Designing a minibinder for a Streptomyces GAF and ANTAR protein

The target is a GAF and ANTAR domain-containing protein from Streptomyces.

Target sequence: MNREVRLTRAFVDLADTLGAYFDPLDLFARLSDHCVGLLAVDAVGVVMADARGELRTMAASADDLGRLDVLQVRRDEGPSVDCFRTGEPVTADDLRTGDRWPEYTAHALEAGYLSVHALPLRLDGTAIGAVALANRRCDALPDGDIAVAQGMSDIVALTLTHWPAESRRPQDLLTSLQAAVSAKATVELAKGLLAEYAGVSLAEALEMLRRHAERERTTLTSIARALAERTLVPDDLLQEATKRS

Starting binder, 93 residues: MDLKKLNEIIRQLAQQMYRQFADSEDDEELKKMYKFASKNDEDDPEEKLELIMKVVKKKMKKPDELNSDQKYFLKLLKIMVEVLLELLKELKK

Predicted starting complex, target first:
């Protein structure tokens, strides 16, 4: 598929608010996946600030980058942290040189990442988080790839503000984003429980959760919480899947 | 880069923009943009994108004349055109 066609489809996918529910975790996961699919980068991760201004991980296209983002947040050290704090892009073309982030760099190199680019996730010109683009090669990202990544990040932020349920109350949007940040661990637990119970992959489990949330006209977070609290049992989702297949 | 596919995307963007603002028969700049950007040729994708951007920016300067959906569409289109223009700039290096 031509890169320009893939780019247009990604923009449309990230701008799509036709769903009735507000689901920022899924939107950030799609952003991460589109960036990997369109750019010459090996992994992408998203972090966002909570109401107190502390960063939390939201999505990662690869598990090792997700753990690296957790380290950044926990130690308050790294390219995403610097990017969020300054509101400006942060670039490390070769992590083996320099000394800006001693602990992050040691772990990034151990995971095999040689370069990172952090771009601000911006809402009305204010950084609300960062998108990290990591590579196993020590290369500068081309200006075109940086523009694509920034454009997709800006579209995600625009989509969050235009979502019908949240677009009229900016303070309520930030509160809803904070709730989604807090719910991430619950969603991961629900995915694991469902995947183990049903004998399916984590990706299939996520799709089952998404389908159930759509039917109930609610969010992934609500369904995940119900599974974690045992007010919803996995059999209910499995019976839905077999009926509709 | 496939110029045929890029010109098809530009035509679709121009068509969507024209559709969003088609209630204005007096908007000669919109009509000129639509006619030029909709041409089925392989020339001047940059010029087509720049004309779309010019009209987008002009409409954004008059926010009182825009409803919420039109504001959202113009912001989205601005981002898309900016990215496409940067990609074209990279190819000319």
């Amino acid at each position: 598929m031509n890169r320009e066609v893939r780019l247009t489809r990604a923009f449309v996918d990230l701008a799509d608010t036709l769903g009735a529910y507000f689901d920022p975790l899924d939107l950030f996961a799609r952003l991460s996946d589109h960036c990997v699919g369109l750019l010459a980068v090996d992994a992408v991760g998203v972090v966002m600030a909570d109401a107190r201004g502390e960063l939390r991980t939201m999505a990662a296209s690869a598990d090792d980058l997700g753990r690296l983002d957790v380290l950044q947040v926990r130690r308050d050290e790294g390219p995403s942290v610097d990017c969020f704090r300054t509101g400006e892009p942060v670039t490390a073309d070769d992590l083996r040189t320099g000394d800006r982030w001693p602990e992050y760099t040691a772990h990034a190199l151990e995971a095999g990442y040689l370069s990172v680019h952090a771009l601000p996730l911006r809402l009305d010109g204010t950084a609300i988080g960062a998108v990290a683009l990591a590579n196993r090669r020590c290369d500068a990202l081309p200006d075109g790839d940086i523009a694509v990544a920034q454009g997709m990040s800006d579209i995600v932020a625009l989509t969050l503000t235009h979502w019908p349920a949240e677009s009229r109350r900016p303070q309520d949007l930030l509160t809803s984003l904070q709730a989604a940040v807090s719910a991430k661990a619950t969603v991961e637990l629900a995915k694991g429980l469902l995947a183990e119970y049903a004998g399916v992959s984590l990706a299939e489990a996520l799709e089952m959760l998404r389908r159930h949330a759509e039917r109930e006209r609610t969010t992934l977070t609500s369904i995940a919480r119900a599974l974690a609290e045992r007010t919803l049992v996995p059999d209910d989702l499995l019976q839905e899947a077999t009926k509709r297949s | 880069m496939d110029l045929k596919k890029l010109n098809e995307i530009i035509r679709q963007l121009a068509q969507q923009m024209y559709r969003q603002f088609a209630d204005s028969e007096d908007d000669e700049e919109l009509k000129k943009m639509y006619k030029f950007a909709s041409k089925n040729d392989e020339d001047d994708p940059e010029e087509k994108l720049e004309l779309i951007m010019k009209v987008v920016k002009k409409k954004m300067k008059k926010p009182d004349e825009l409803n919420s959906d039109q504001k959202y569409f113009l912001k989205l289109l601005k981002i898309m055109v900016e990215v496409l223009l940067e990609l074209l700039k990279e190819l000319k290096k």

The site is mostly helical, spanning the target's R3 to L18 and P142 to H162. Every edit is to the binder, and each round edits the running best. All structures and binding effects here are computed, so however plausible, they remain unmeasured predictions.

Round 1. Problem: Is any binding penalty predicted from D2S, I79A and E90D?

Solution: Yes, a large one, and the binder has no reliable placement. In helix 4, I79 lay against target G151, D154 and I155, while E90 hydrogen-bonded to the target backbone at D143 and G144. Shorter side chains may fail to reach, but no edit is isolated. The starting design stays.

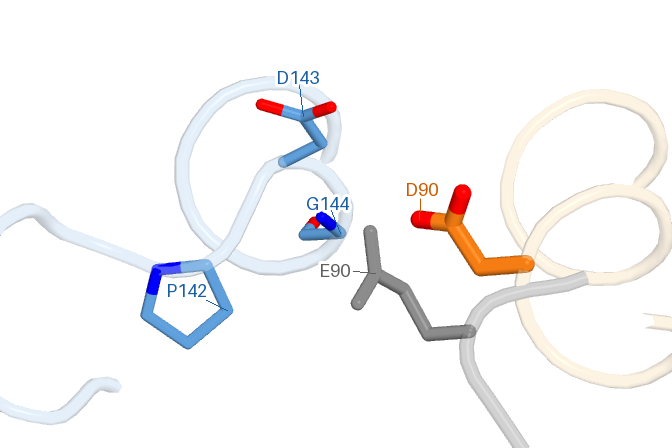
E90D near target P142, D143 and G144, with the old side chain gray, the new one orange and target residues blue. These views use one predicted model apiece and draw its polar contacts as dashes; only those that persist from model to model count as bonds in the text.

Round 2. Problem: What happens to predicted binding with K5E, L13F and I79V?

Solution: It goes up, and these edits carry forward. V79 keeps isoleucine's contacts, and binder L76 gains target L158. In helix 1, E5 keeps target V5 but loses N2, while F13 has no lasting contact. The gain has no clear single source.

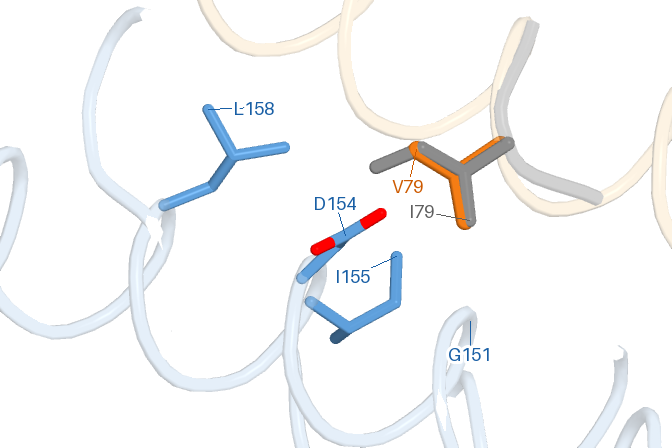
I79V beside target G151, D154, I155 and L158.

Round 3. Problem: Is the I9V, L76Q variant predicted to be a stronger binder?

Solution: No, weaker, so it is dropped. L76 touched target A15, I155 and L158, but Q76 keeps only I155, and binder Y72 loses its hydrogen bond to the target's A15 backbone. V9 keeps target T8 but loses V5. A polar amide probably suits the hydrophobic patch poorly.

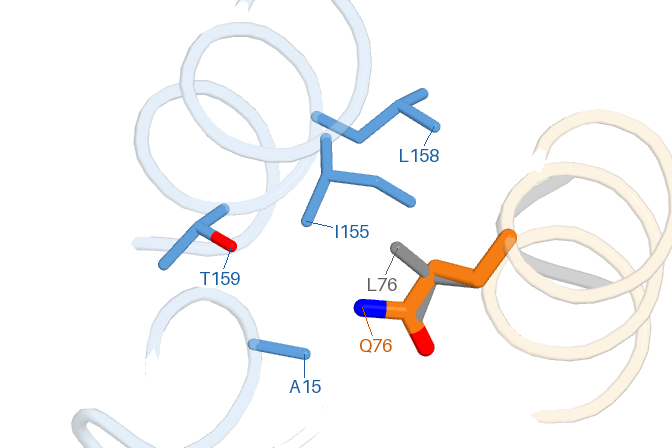
L76Q beside target A15, I155, L158 and T159.

Round 4. Problem: Are Y72F, E86A and E90A together expected to enhance or reduce affinity?

Solution: They are expected to reduce it and are discarded. Lacking a hydroxyl, F72 loses the hydrogen bonds to target T159 and the A15 backbone. A86 only grazes target A147, and A90 loses the bond to the target's G144 backbone. Any of these losses could matter.

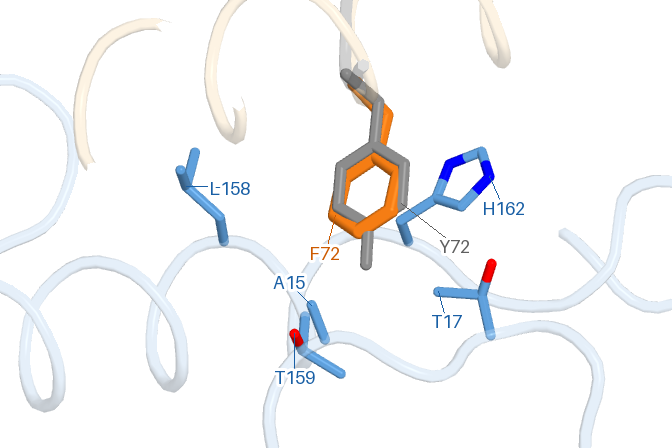
Y72F among target A15, T17, L158, T159 and H162.

Round 5. Problem: What do K61A and E90A do to modelled binding?

Solution: They weaken it, leaving the running best unchanged. Position 61, in helix 3, has no stable target contact either way, which points toward E90A. Glutamate's bond to the target's G144 backbone may outweigh its repulsion from target D143.

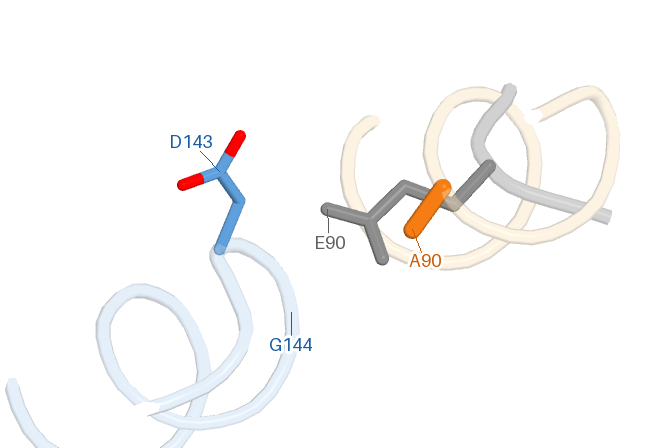
E90A beside target D143 and G144.

Round 6. Problem: Rank S68K, K75R and L76Q against the running best: which is predicted to bind more strongly?

Solution: The running best, by far, so it stays. K68 settles against target H162 and R75 adds a salt bridge to target D124, but Q76 again loses target A15 and L158. The new contacts apparently cannot compensate.

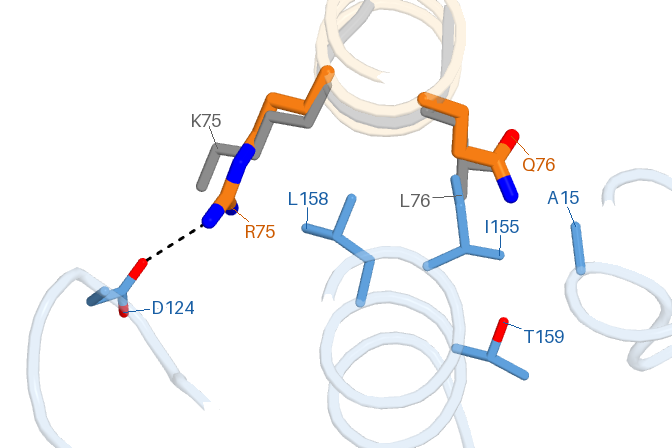
L76Q and K75R with target A15, D124, I155, L158 and T159.

Round 7. Problem: Is any binding penalty predicted from F21Y and M80V?

Solution: None; they bring a bonus and are kept. V80 retains target F11 while giving up I155, and Y21 forms no persistent contact here. Binder M1 moves from target E4 to R3, and binder E5 from target V5 to E4. These contacts do not explain the gain.

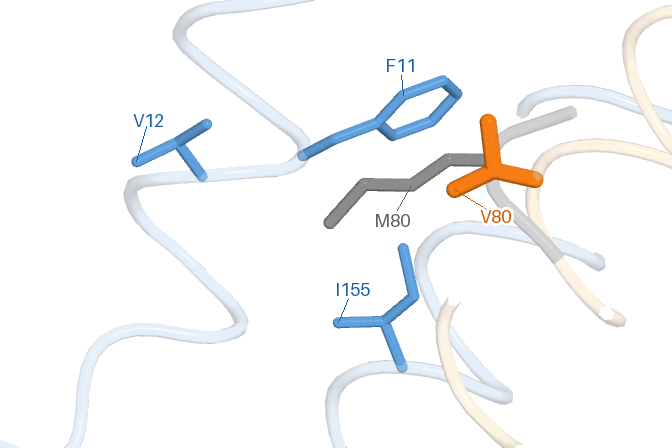
M80V near target F11, V12 and I155.

Round 8. Problem: What happens to predicted binding with Q20K and L76Q?

Solution: It drops sharply, with no dependable binding position, and the pair is rejected. Q20, in helix 1, rested on target L18, and L76 on target A15, I155 and L158. Suspicion falls on L76Q, which recurs in weaker variants.

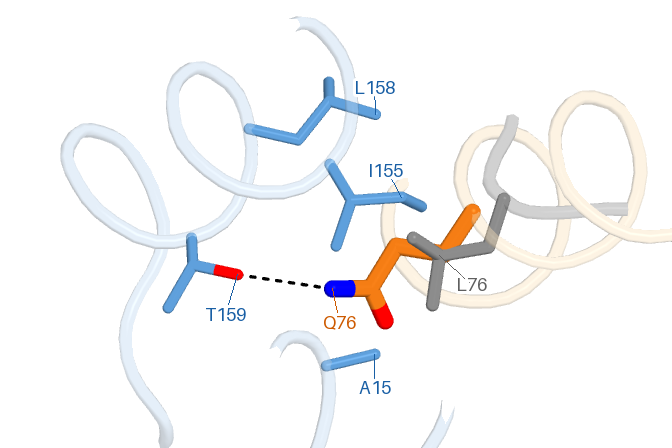
L76Q at target A15, I155, L158 and T159.

Round 9. Problem: Is the M1Q, L87Y variant predicted to be a stronger binder?

Solution: No, much weaker, and it is set aside without a convincing fit. M1 touched target R3, while L87 nestled against target G144 and V148. Tyrosine may be too bulky there, though M1Q could contribute.

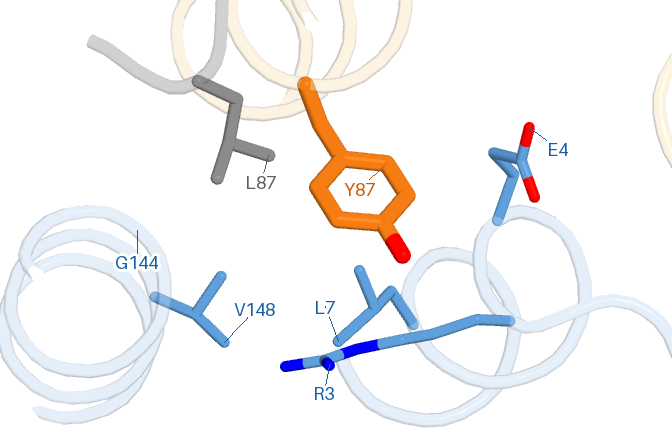
L87Y near target R3, E4, L7, G144 and V148.

Round 10. Problem: Are I9V, D43L and K71I together expected to enhance or reduce affinity?

Solution: They are expected to enhance it and join the running best. I9 touched only target E4, whereas V9 also reaches the hydrophobic L7 and F11. Positions 43 and 71 make no regular contact but could act indirectly. Valine's showing here suggests L76Q was the trouble in round 3.

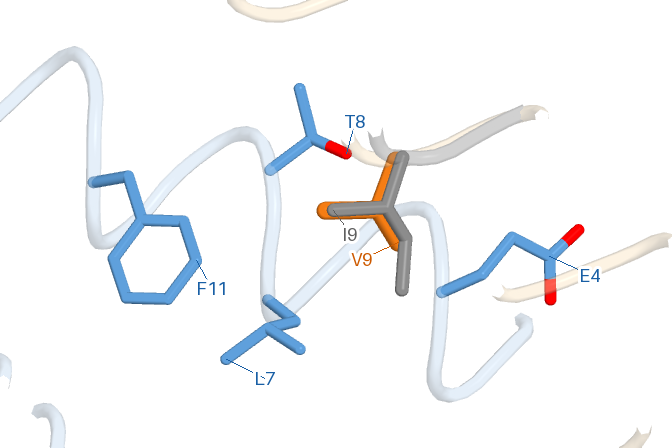
I9V beside target E4, L7, T8 and F11.

Round 11. Problem: What do M17F and Y72Q do to modelled binding?

Solution: They weaken it greatly, leaving the placement uncertain, and neither is kept. M17 only brushed target A15. Y72 bonded to that residue's backbone and lay against target T17, L158, T159 and H162, a surface glutamine probably cannot cover.

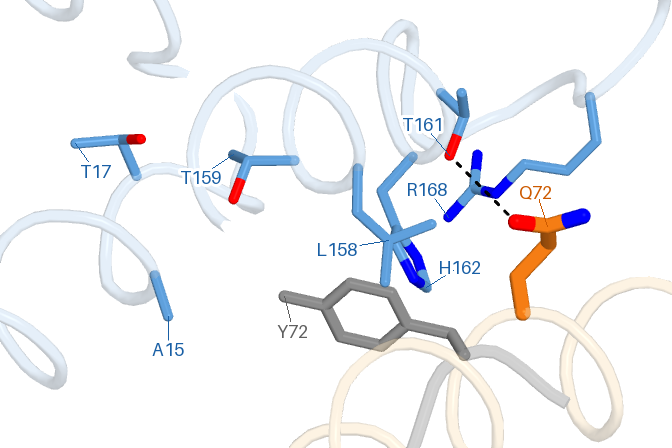
Y72Q among target A15, T17, L158, T159 and H162.

Round 12. Problem: Rank Q16I, L84F and L87Y against the running best: which is predicted to bind more strongly?

Solution: The running best wins easily and stays. I16 keeps target V12, and F84 only skims target T8 and F11. Y87 leaves target G144 and V148 for E4, and binder V9 loses target F11, again suggesting a poor fit for tyrosine at 87.

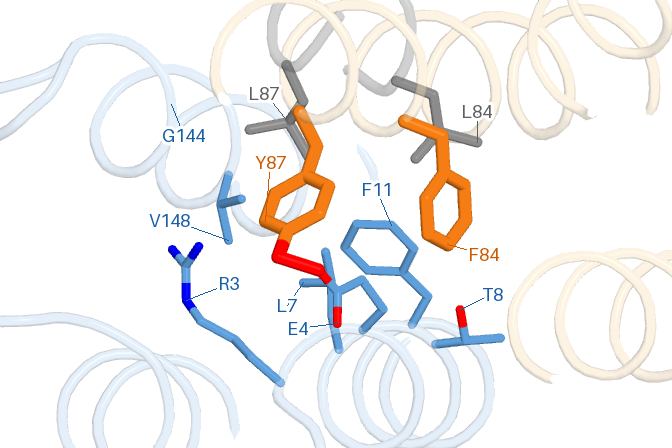
L87Y and L84F with target E4, T8, F11, G144 and V148.

Round 13. Problem: Is any binding penalty predicted from D69P, L76K and V80W?

Solution: Yes, a heavy one, so they are dropped. P69 loses aspartate's hydrogen bond to target H162. K76 bonds to the target's A15 backbone while binder Y72 loses that bond. W80 adds target L7, but binder V9 loses target F11. Buried charge, crowding and proline's effect on the helix are all possible causes.

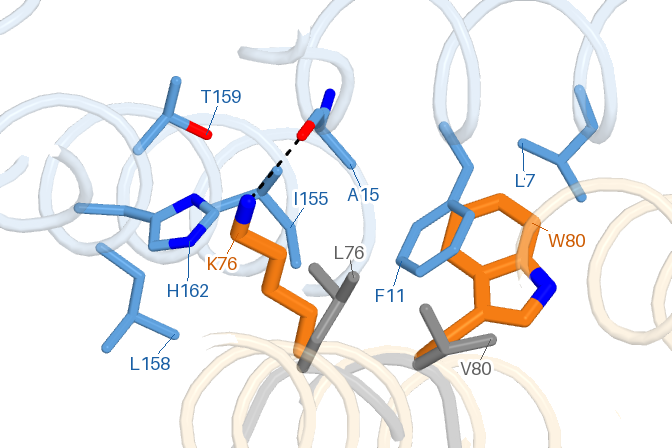
L76K and V80W with target L7, F11, A15, I155, L158 and T159.

Round 14. Problem: What happens to predicted binding with V9Q, Q20R and L87V?

Solution: It falls steeply, and the running best stands. Q9 trades target E4, L7 and F11 for V5. R20 loses glutamine's hydrogen bond to target D16, V87 hardly reaches target G144 and V148, and binder K93 loses its salt bridge to target D143. Lost hydrophobic packing is a plausible contributor.

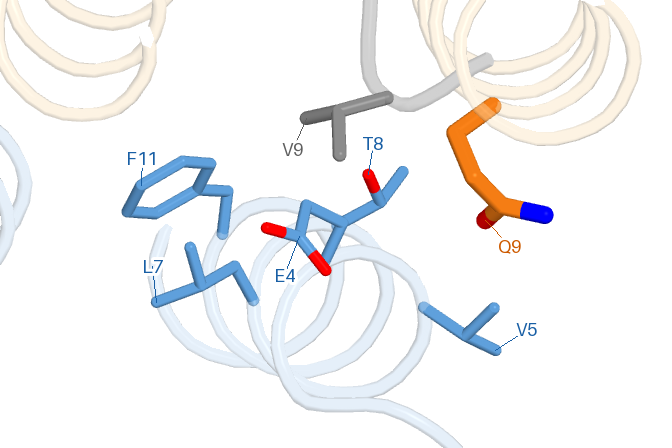
V9Q near target E4, V5, L7, T8 and F11.

Round 15. Problem: Is the Q16R, S68D, V83N variant predicted to be a stronger binder?

Solution: No, far weaker, and it is discarded. The binder shifts position. R16 exchanges target V12 for a salt bridge to target D16, and D68 just grazes target R168. N83 keeps target F11 but trades A147 and V148 for G151, perhaps because an amide suits that nonpolar surface badly.

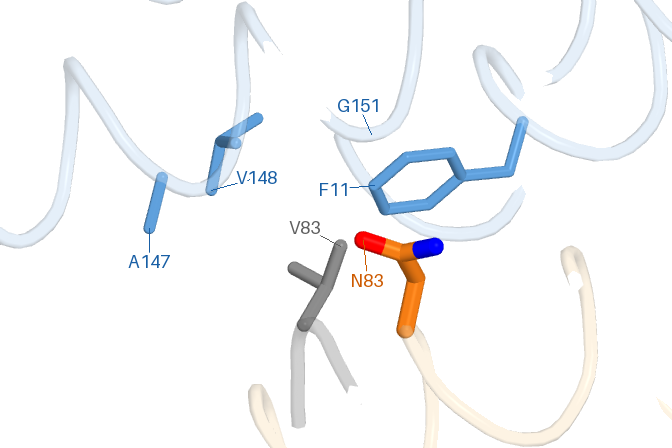
V83N beside target F11, A147, V148 and G151.

Round 16. Problem: Are Q20K and S68K together expected to enhance or reduce affinity?

Solution: They are expected to enhance it and carry forward. K20 replaces a hydrogen bond to target D16 with a salt bridge. K68 lies against target H162, which serine scarcely reached, and binder E90 regains its bond to the target's G144 backbone. Each edit previously accompanied L76Q, which may have masked a benefit.

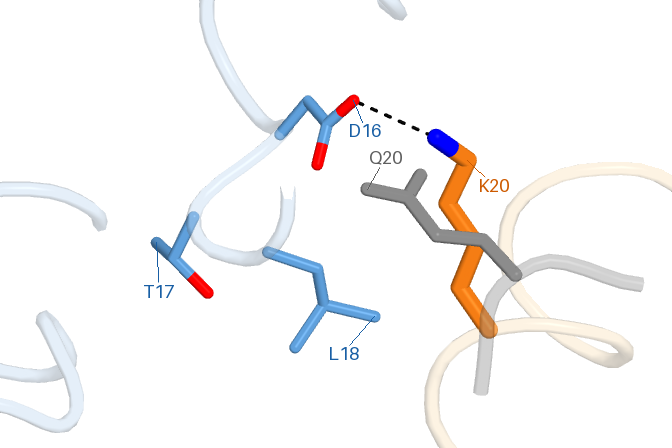
Q20K near target D16, T17 and L18.

Round 17. Problem: What do Q12A, Y72N and L84F do to modelled binding?

Solution: They weaken it severely, leaving no trustworthy placement, and are rejected. Q12 only brushed target T8, and L84 had no consistent contact. The likeliest cause is losing Y72's ring and its bonds to target T159 and the A15 backbone.

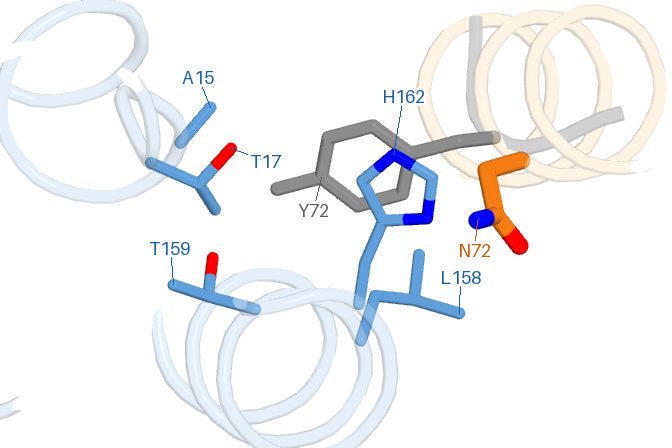
Y72N, laid onto the earlier design's pose, with target A15, T17, L158, T159 and H162.

The overall best comes from round 16 and carries K5E, I9V, L13F, Q20K, F21Y, D43L, S68K, K71I, I79V and M80V. It is predicted to bind far better than the start, with a confidently modelled interface.

Final binder: MDLKELNEVIRQFAQQMYRKYADSEDDEELKKMYKFASKNDELDPEEKLELIMKVVKKKMKKPDELNKDQIYFLKLLKVVVEVLLELLKELKK

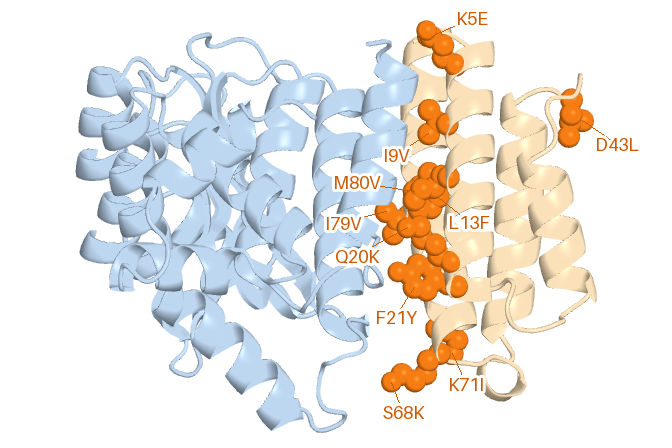
The final complex, with the target pale blue, the binder pale orange and side chains that differ from the start as orange spheres.

What does this target want? The predictions favor a hydrophobic face on binder helix 4: L76 against target A15, I155 and L158, compact valines at 79, 80 and 83 along the surface around target F11, V148 and G151, and L87 against target G144 and V148. From helix 1, V9 and, in the final model, F13 also meet target F11.

Around that core, they favor well-placed polar groups. Binder Y72 supplies both a ring and hydrogen bonds to target A15 and T159. K20 pairs with target D16, K68 and D69 meet target H162, and E90 reaches the target backbone at D143 and G144. In the final model, Y21 also bonds to target A15 and T17.

The predictions disfavor polar or charged replacements at 9, 76 and 83, tyrosine or valine at 87, shortening E90, and replacing Y72. Because edits always came in groups, each preference is an inference, best supported where the pattern repeats, at 72, 76, 87 and 90.